# Reading an antibody interface on a sulfur carrier protein

A phenylalanine, the only one in the target, sat in a loop at the binding site, with a hydrophobic strand surface and the C-terminal tail nearby. The target was the molybdopterin synthase sulfur carrier subunit from Rhodopirellula, and the binder was an antibody Fv. Nothing here was measured: the structures were predicted, and every binding outcome was inferred from them.

Target sequence: MNEPRSIEVLLFAGASEAADGADRVIVQSHENTTASDLMKQLADQYAALAPLAQRSRLAIDQKYVSPSHVIQPGAEVALIPPVSGG

Starting Fv: VH: EVQLVQSGAEVKKPGESLKISCKGSGYSFVYKYLGWVRQMPGKGLEWMGMIFALDSVTYYSEKFKVQVTISADKSISTAYLQWSSLKASDTAMYYCARGTFKRGLNFAYWGQGTLVTVSS VL: DIVMTQTPLSLSVTPGQPASISCRSSQSLLYNNGKNYLHWYLQKPGQSPQLLIYEASNRASGVPDRFSGSGSGTDFTLKISRVEAEDVGVYYCMQSLPKQFTFGQGTKVEIK

The two are predicted to dock like this:
């Protein structure tokens, strides 16, 4: 059973615009969350971000990661929208 | 405060190599595009290319893509423009500028410029 | 490449009078997100360029309201309702459709 964990996700460009100018959001998650799990949780918890999240990637500690990458405590997490802008 | 600080002026001879730098501070350098713009003496602005430091993906103007290399070191928030062999026609002012997607793909912040003089 | 054409290339204006600069692109700059990726810059003598107008019509922070931009698609205009001495310099339009940017040739604005 995974313990509850909040994960801060940094927002840029069209993602920040979609979140009414916010620079970050807090995603309610758990220990051992993968990148793919976090993306789903983000989209479920923030409806305004869901359409853009489908076209976006997560960067963990300033690197793109595989969907199965487990997000470590204290990791920097950012939502990177596509280069086509927002 | 967003700042882009470029390396100092350069005086070079044709055939020499050169690497100039642009250090960003006051913003998340890794998550913004950084562009390079040339201005030849008495001439207009020319976009040379840009880089996204997170993954080093670069886009070049067709005119410049075989003439220069754009790179970045995200660990020190610095972008570079380099020539392997300078020509006299490379004499110009070179600006770096921060691109952003938040308000359209534009250059809201500019460095102070690096004057490069290439002469015999 | 998208060609950006500015007219006029040079403009001499009496202080207090209006000025108008045209920018035309070889392709539509209206992107599929409904935004025009056309921006205006001023380079004052001896200075780096500064952003005046973004997305065709929005003034950048700190830019006086005597500056206004208009247009869509391929035809864009920058207007200065009353030119002041501090407005001297070279004005550039720039298109920024993703991956490839292009400046216009510039319009030099002088007093008198």
């Amino acid at each position: 059973m995974n313990e509850p964990r909040s994960i801060e996700v940094l927002l840029f460009a069209g993602a920040s615009e979609a979140a009414d100018g916010a620079d970050r959001v807090i995603v309610q998650s758990h220990e051992n969350t993968t990148a793919s799990d976090l993306m789903k949780q983000l989209a479920d918890q923030y409806a305004a971000l869901a359409p853009l999240a489908q076209r976006s990637r997560l960067a963990i500690d300033q690197k793109y990661v595989s969907p199965s990458h487990v997000i470590q405590p204290g990791a920097e997490v950012a939502l990177i929208p596509p280069v086509s802008g927002g | 405060e967003v700042q882009l600080v470029q390396s100092g002026a350069e005086v070079k001879k044709p055939g020499e190599s050169l690497k100039i730098s642009c250090k960003g501070s006051g913003y998340s350098f890794v998550y913004k595009y950084l562009g390079w713009v040339r201005q030849m003496p008495g001439k207009g602005l020319e976009w040379m290319g840009m880089i996204f430091a997170l993954d080093s993906v670069t886009y070049y103007s067709e005119k410049f893509k075989v003439q220069v290399t754009i790179s970045a070191d995200k660990s020190i928030s610095t972008a570079y423009l380099q020539w392997s062999s300078l020509k006299a026609s490379d004499t110009a002012m070179y600006y770096c500028a921060r691109g952003t997607f938040k308000r359209g793909l534009n250059f809201a912040y500019w460095g102070q410029g690096t004057l490069v003089t290439v002469s015999s | 490449d998208i060609v950006m054409t500015q007219t006029p290339l040079s403009l001499s204006v009496t202080p207090g009078q209006p000025a108008s600069i045209s920018c035309r692109s070889s392709q539509s700059l209206l992107y599929n997100n409904g935004k025009n990726y056309l921006h205006w810059y001023l380079q004052k003598p001896g200075q780096s360029p500064q952003l005046l107008i973004y997305e065709a019509s929005n003034r950048a922070s700190g830019v006086p309201d005597r500056f206004s931009g208009s247009g869509s698609g391929t035809d864009f205009t920058l207007k200065i309702s009353r030119v002041e001495a501090e407005d001297v310099g070279v004005y550039y339009c720039m298109q920024s459709l993703p991956k490839q940017f292009t400046f216009g040739q510039g319009t030099k604005v002088e007093i008198k």

H: and L: mark the binder's heavy and light chains, and residues without a prefix belong to the target. Numbering is sequential along each chain and follows no antibody scheme.

## The heavy-chain loops and their light-chain neighbor

The first variant paired H:Tyr33Phe with H:Asp55Met, and its predicted binding was weaker than that of the start, which remained the working design. H:Tyr33 in CDR-H1 had rested against Val83, and H:Asp55 in CDR-H2 against Tyr64. The mutations removed a hydroxyl and a charge, but the complex could not be modelled reliably, and neither could be blamed alone.

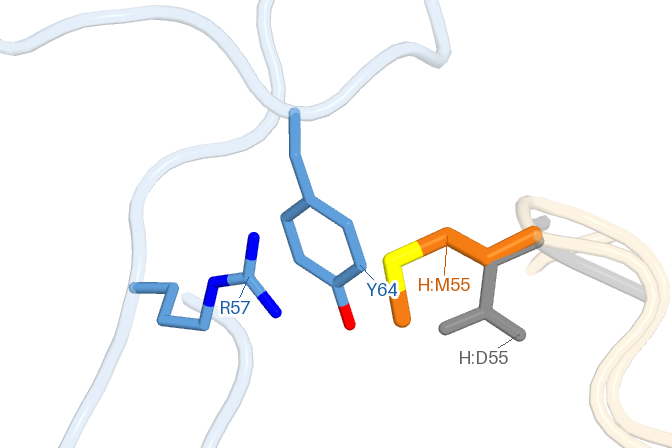
H:Asp55Met is overlaid on the earlier pose near Arg57 and Tyr64, with the old side chain gray, the new one orange and target residues blue. The close-ups each come from a single predicted structure, whose polar contacts are dashed; some don't hold up in repeat predictions, and the text doesn't count them.

Relative to the working design, H:Lys102Trp seemed to disfavor complex formation in the prediction. This CDR-H3 lysine had grazed Ala13, Ser16, Glu17, Gly21 and Asp23. The variant had no dependable pose, but a flexible cation plausibly suited that acidic edge better than a bulky neutral ring.

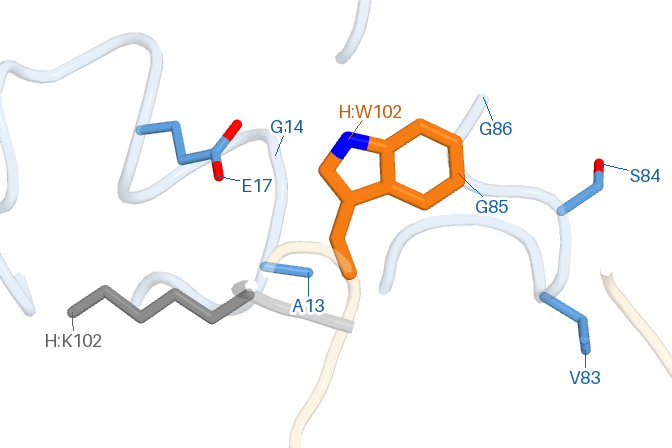
H:Lys102Trp is shown with Ala13, Gly14, Glu17 and the tail from Val83 to Gly86.

Under H:Tyr31Phe plus L:Tyr37Ile, predicted affinity moved downward. H:Tyr31 in CDR-H1 had lain against Phe12, Ala78 and Ile80 while hydrogen bonding to Glu76, and L:Tyr37 in CDR-L1 had brushed Ser84 and Gly86. Losing the hydroxyl that reached Glu76 may have mattered, although the second mutation and an uncertain pose left that open.

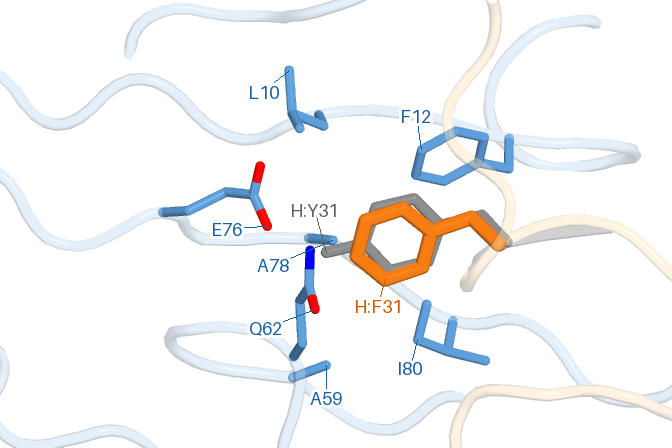
H:Tyr31Phe is shown among Phe12, Glu76, Ala78 and Ile80.

H:Phe52Tyr was likely a setback, according to the model. The original CDR-H2 ring had leaned on Ile80. An added hydroxyl can be costly beside a nonpolar surface, but no trustworthy pose was available to check this.

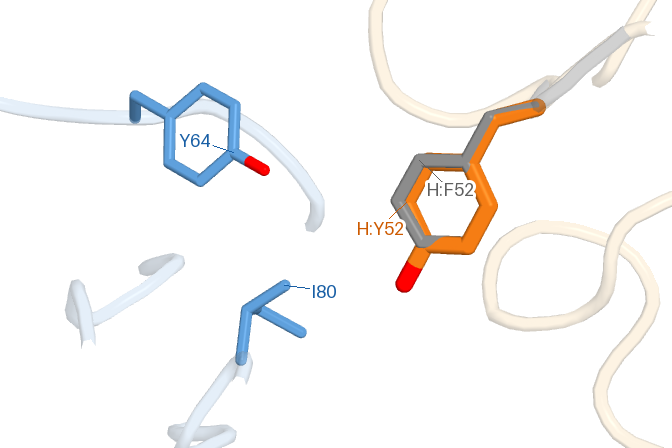
H:Phe52Tyr is laid onto the earlier pose beside Tyr64 and Ile80.

The model said H:Leu54Pro weakened the interface, and it could not place the variant confidently. The CDR-H2 leucine had nestled among Ala59, Gln62, Tyr64 and Ile80. Proline has less reach and restricts the backbone, so packing or loop shape could have suffered.

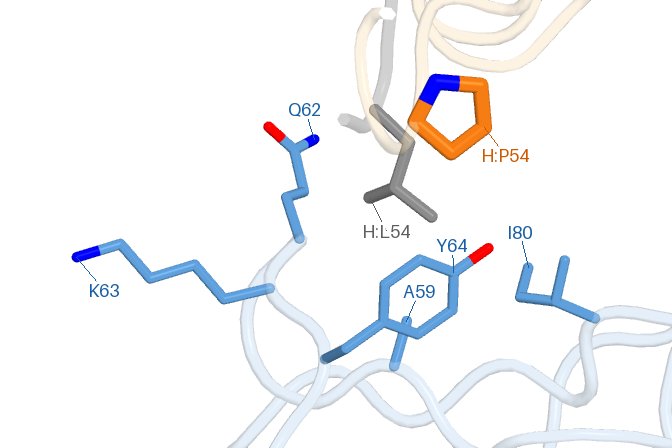
H:Leu54Pro is laid onto the earlier pose among Ala59, Gln62, Tyr64 and Ile80.

With H:Lys102Ile and L:Tyr37Thr, the binder was predicted to grip the target worse. Both original residues had made only glancing contacts, at the acidic edge and the tail respectively, and the new geometry was unresolved. The result again fit a preference for charge at H:102, without isolating it.

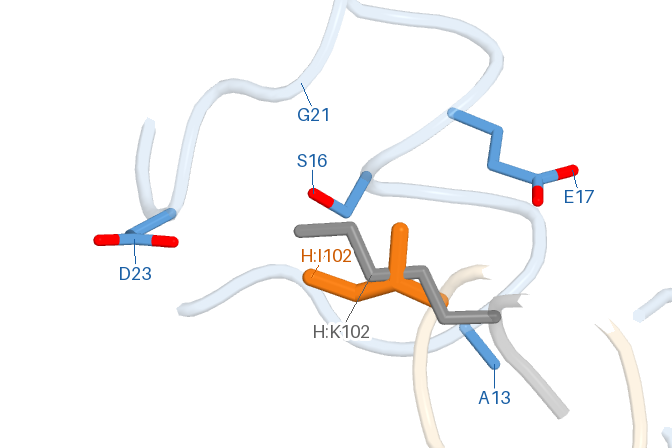
H:Lys102Ile is shown near Ala13, Ser16, Glu17, Gly21 and Asp23.

For the H:Tyr31Gly variant, computed binding was weaker than that of the working design. No reliable pose emerged, but glycine had neither a ring to cover Phe12, Ala78 and Ile80 nor a hydroxyl for Glu76.

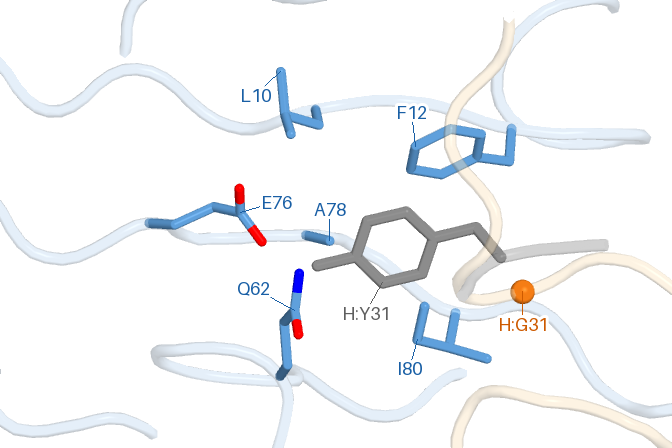
H:Tyr31Gly is overlaid on the earlier pose with Phe12, Glu76, Ala78 and Ile80.

## The surface around Phe12

H:Phe101His seemed to favor complex formation in the model, and it entered the working design. The CDR-H3 phenylalanine had pressed against Ala13, whereas histidine only skimmed Phe12 and Ala13. However, H:Arg103 gained a salt bridge to Glu17, suggesting that the smaller, more polar ring let the loop settle differently.

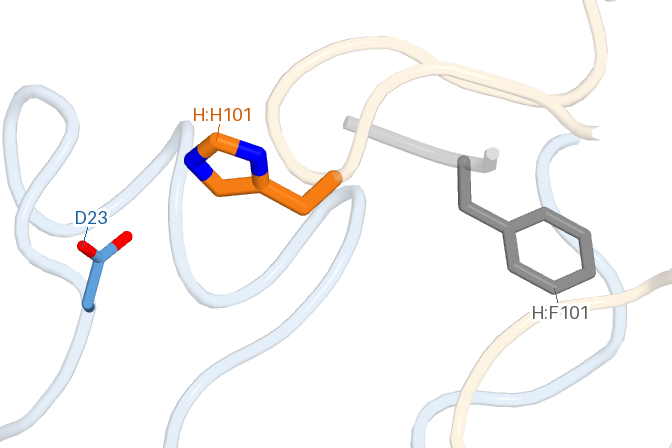
H:Phe101His is shown near Asp23, with the old binder laid onto the new pose.

Under H:Tyr31His, expected affinity dropped sharply, and the pose became uncertain. Histidine kept a ring, but it was probably too short and polar to cover the hydrophobic patch and reach Glu76 as tyrosine had.

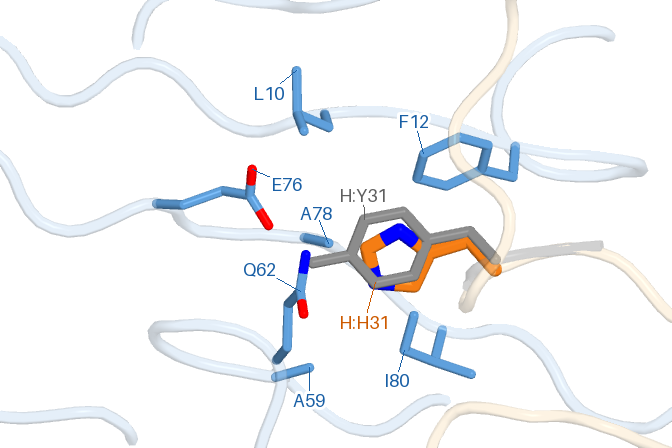
H:Tyr31His is laid onto the earlier pose among Phe12, Glu76, Ala78 and Ile80.

H:Gly104Tyr was likely a large improvement by the model's estimate, and it was carried forward. Glycine at this CDR-H3 position had scarcely reached Ser84, while tyrosine lay against Phe12, Ala13 and Pro81. H:His101 also gained a hydrogen bond to the Leu11 backbone and close contact with Phe12 and Asp23. The new ring apparently filled unused nonpolar space and helped seat the rest of the loop.

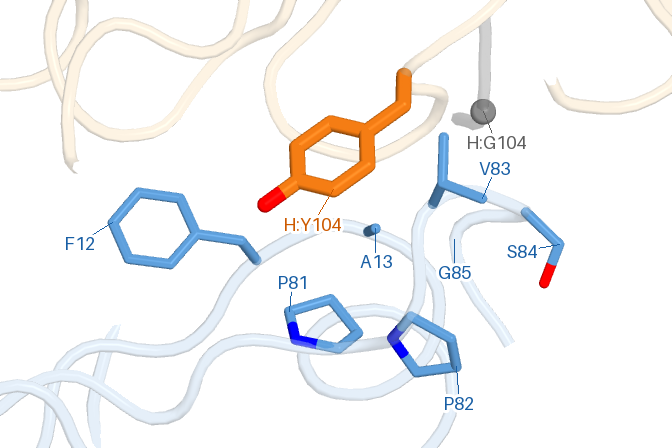
H:Gly104Tyr is shown with Phe12, Ala13 and the stretch from Pro81 to Gly85.

## CDR-H1, from Val83 to Glu76

The model said H:Tyr33Trp with H:Val57Glu strengthened the interface, and both joined the working design. Tryptophan contacted Val83 as tyrosine had, neither residue at H:57 in CDR-H2 held a steady target contact, and H:Asp55 lost a hydrogen bond to Tyr64. These contacts did not explain the gain, and neither mutation could take sole credit.

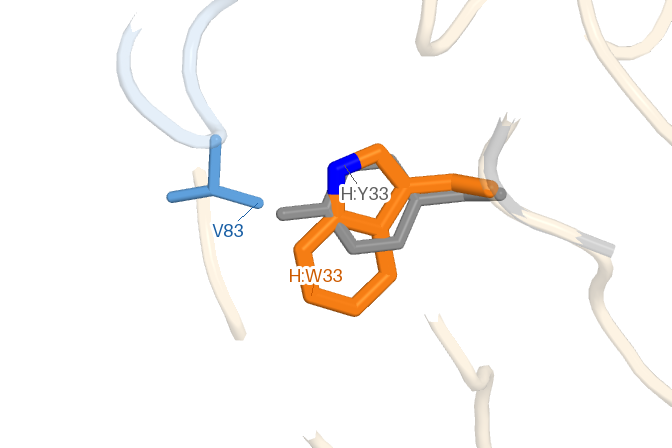
H:Tyr33Trp is shown beside Val83.

With H:Tyr31Thr, the modelled grip was far worse. The variant could not be placed with confidence. Threonine offered a hydroxyl, but presumably on too short a side chain to replace tyrosine's bond to Glu76 or its broad packing.

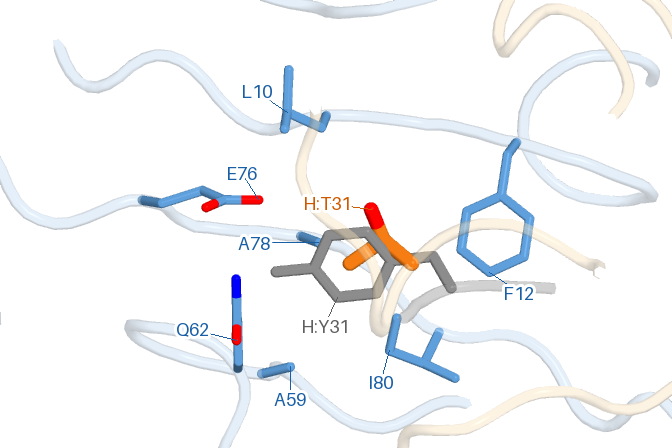
H:Tyr31Thr is shown among Phe12, Glu76, Ala78 and Ile80.

The next variant carried H:Trp33Phe, and its predicted binding fell below that of the working design. Phenylalanine still met Val83, but H:Tyr104 lost contact with Pro81, and L:Asn33 lost its hydrogen bond to the Gly86 backbone. The larger indole may have helped position the tail for those other residues.

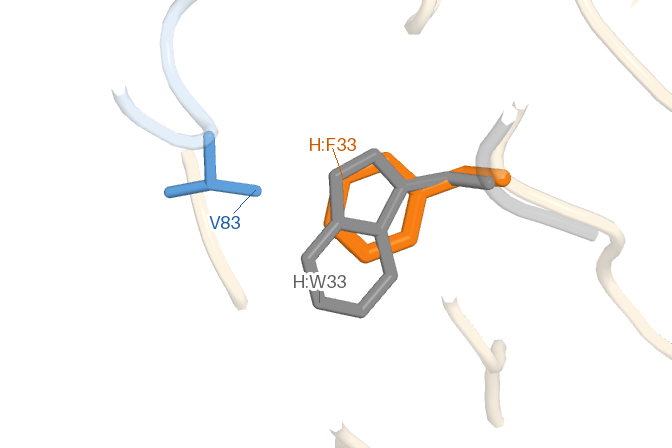
H:Trp33Phe is shown next to Val83.

## The hydrophobic patch and the tail

Compared with the working design, H:Tyr104Leu appeared to disfavor the computed complex. Leucine gave up the packing against Phe12, Ala13 and Pro81 and merely brushed Gly86. The H:Leu105 contact with Ser84 and the L:Asn33 bond to Gly86 also disappeared, so hydrophobicity alone seemed insufficient here.

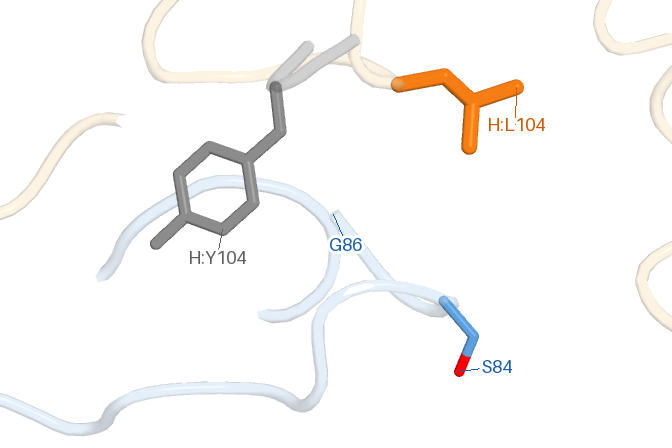
H:Tyr104Leu is shown with Ser84 and Gly86, with the old binder laid onto the new pose.

Under H:Tyr31Gln, predicted affinity fell steeply, with no dependable pose. Glutamine could in principle donate a hydrogen bond to Glu76, but it lacked the flat face that had covered Phe12, Ala78 and Ile80. Every mutation at this position fit a need for ring and hydroxyl together.

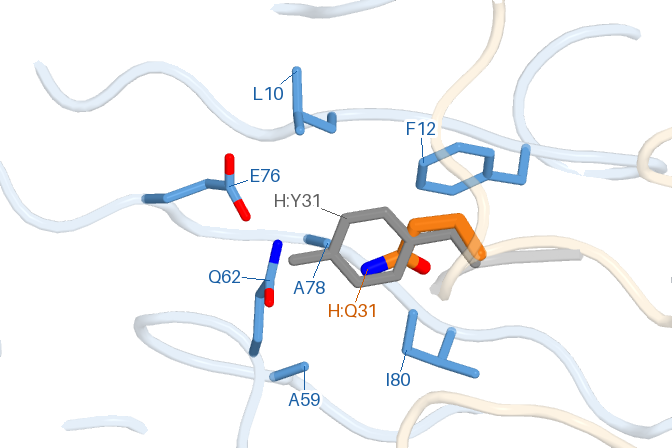
H:Tyr31Gln is overlaid on the earlier pose near Phe12, Glu76, Ala78 and Ile80.

H:Tyr104Val together with L:Tyr31His was likely a setback for modelled binding. Valine only grazed Ser84 in place of tyrosine's contacts with Phe12, Ala13 and Pro81, while the CDR-L1 histidine traded packing against Ser84 for a faint touch on Gly85. H:His101 lost its hydrogen bonds to Asp23 and the backbones of Leu11 and Ala13, bonding to Ser16 instead, and H:Arg103 picked up Gly14. CDR-H3 seemed to have shifted, although the mutations' effects could not be separated.

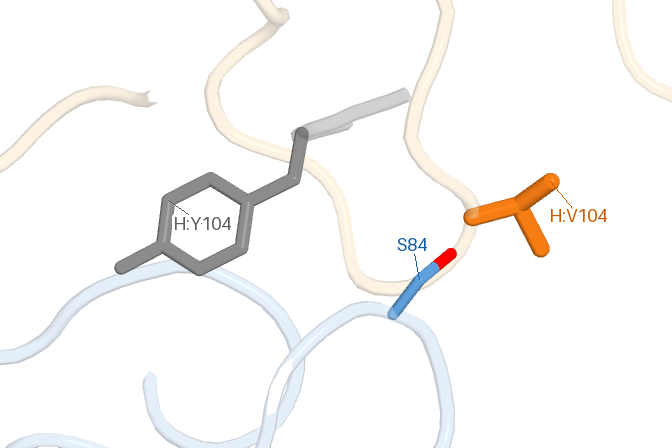
H:Tyr104Val is shown near Ser84, with the old binder laid onto the new pose.

## The whole interface

The best design carried H:Tyr33Trp, H:Val57Glu, H:Phe101His and H:Gly104Tyr. Its predicted binding was far better than the start's, and its interface was modelled confidently.

Final Fv: VH: EVQLVQSGAEVKKPGESLKISCKGSGYSFVYKWLGWVRQMPGKGLEWMGMIFALDSETYYSEKFKVQVTISADKSISTAYLQWSSLKASDTAMYYCARGTHKRYLNFAYWGQGTLVTVSS VL: DIVMTQTPLSLSVTPGQPASISCRSSQSLLYNNGKNYLHWYLQKPGQSPQLLIYEASNRASGVPDRFSGSGSGTDFTLKISRVEAEDVGVYYCMQSLPKQFTFGQGTKVEIK

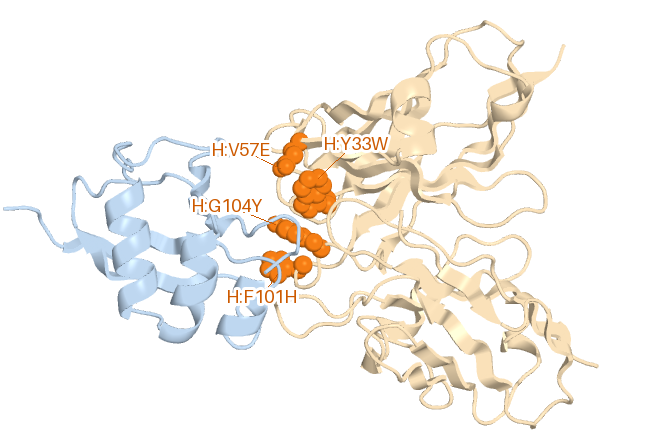
The final complex is shown with the target pale blue, the binder pale orange and side chains that differ from the start as orange spheres.

The predictions favored tyrosines around Phe12: one at H:31 to cover Ala78 and Ile80 and bond to Glu76, and one at H:104 to reach Ala13 and Pro81. They also favored histidine over phenylalanine at H:101, tryptophan over phenylalanine at H:33 against Val83, and nonpolar H:Phe52 and H:Leu54 over Ile80.

Positive side chains appeared to suit the acidic edge, where H:Lys102 lay and H:Arg103 and L:Lys35 formed salt bridges to Glu17. L:Tyr31, L:Asn33, L:Tyr37, L:Pro98 and L:Lys99 lined the tail, though none was varied alone. The predictions argued against replacing either key tyrosine with something smaller, adding a hydroxyl at H:52, putting proline at H:54, or trading H:Lys102 for a hydrophobic residue.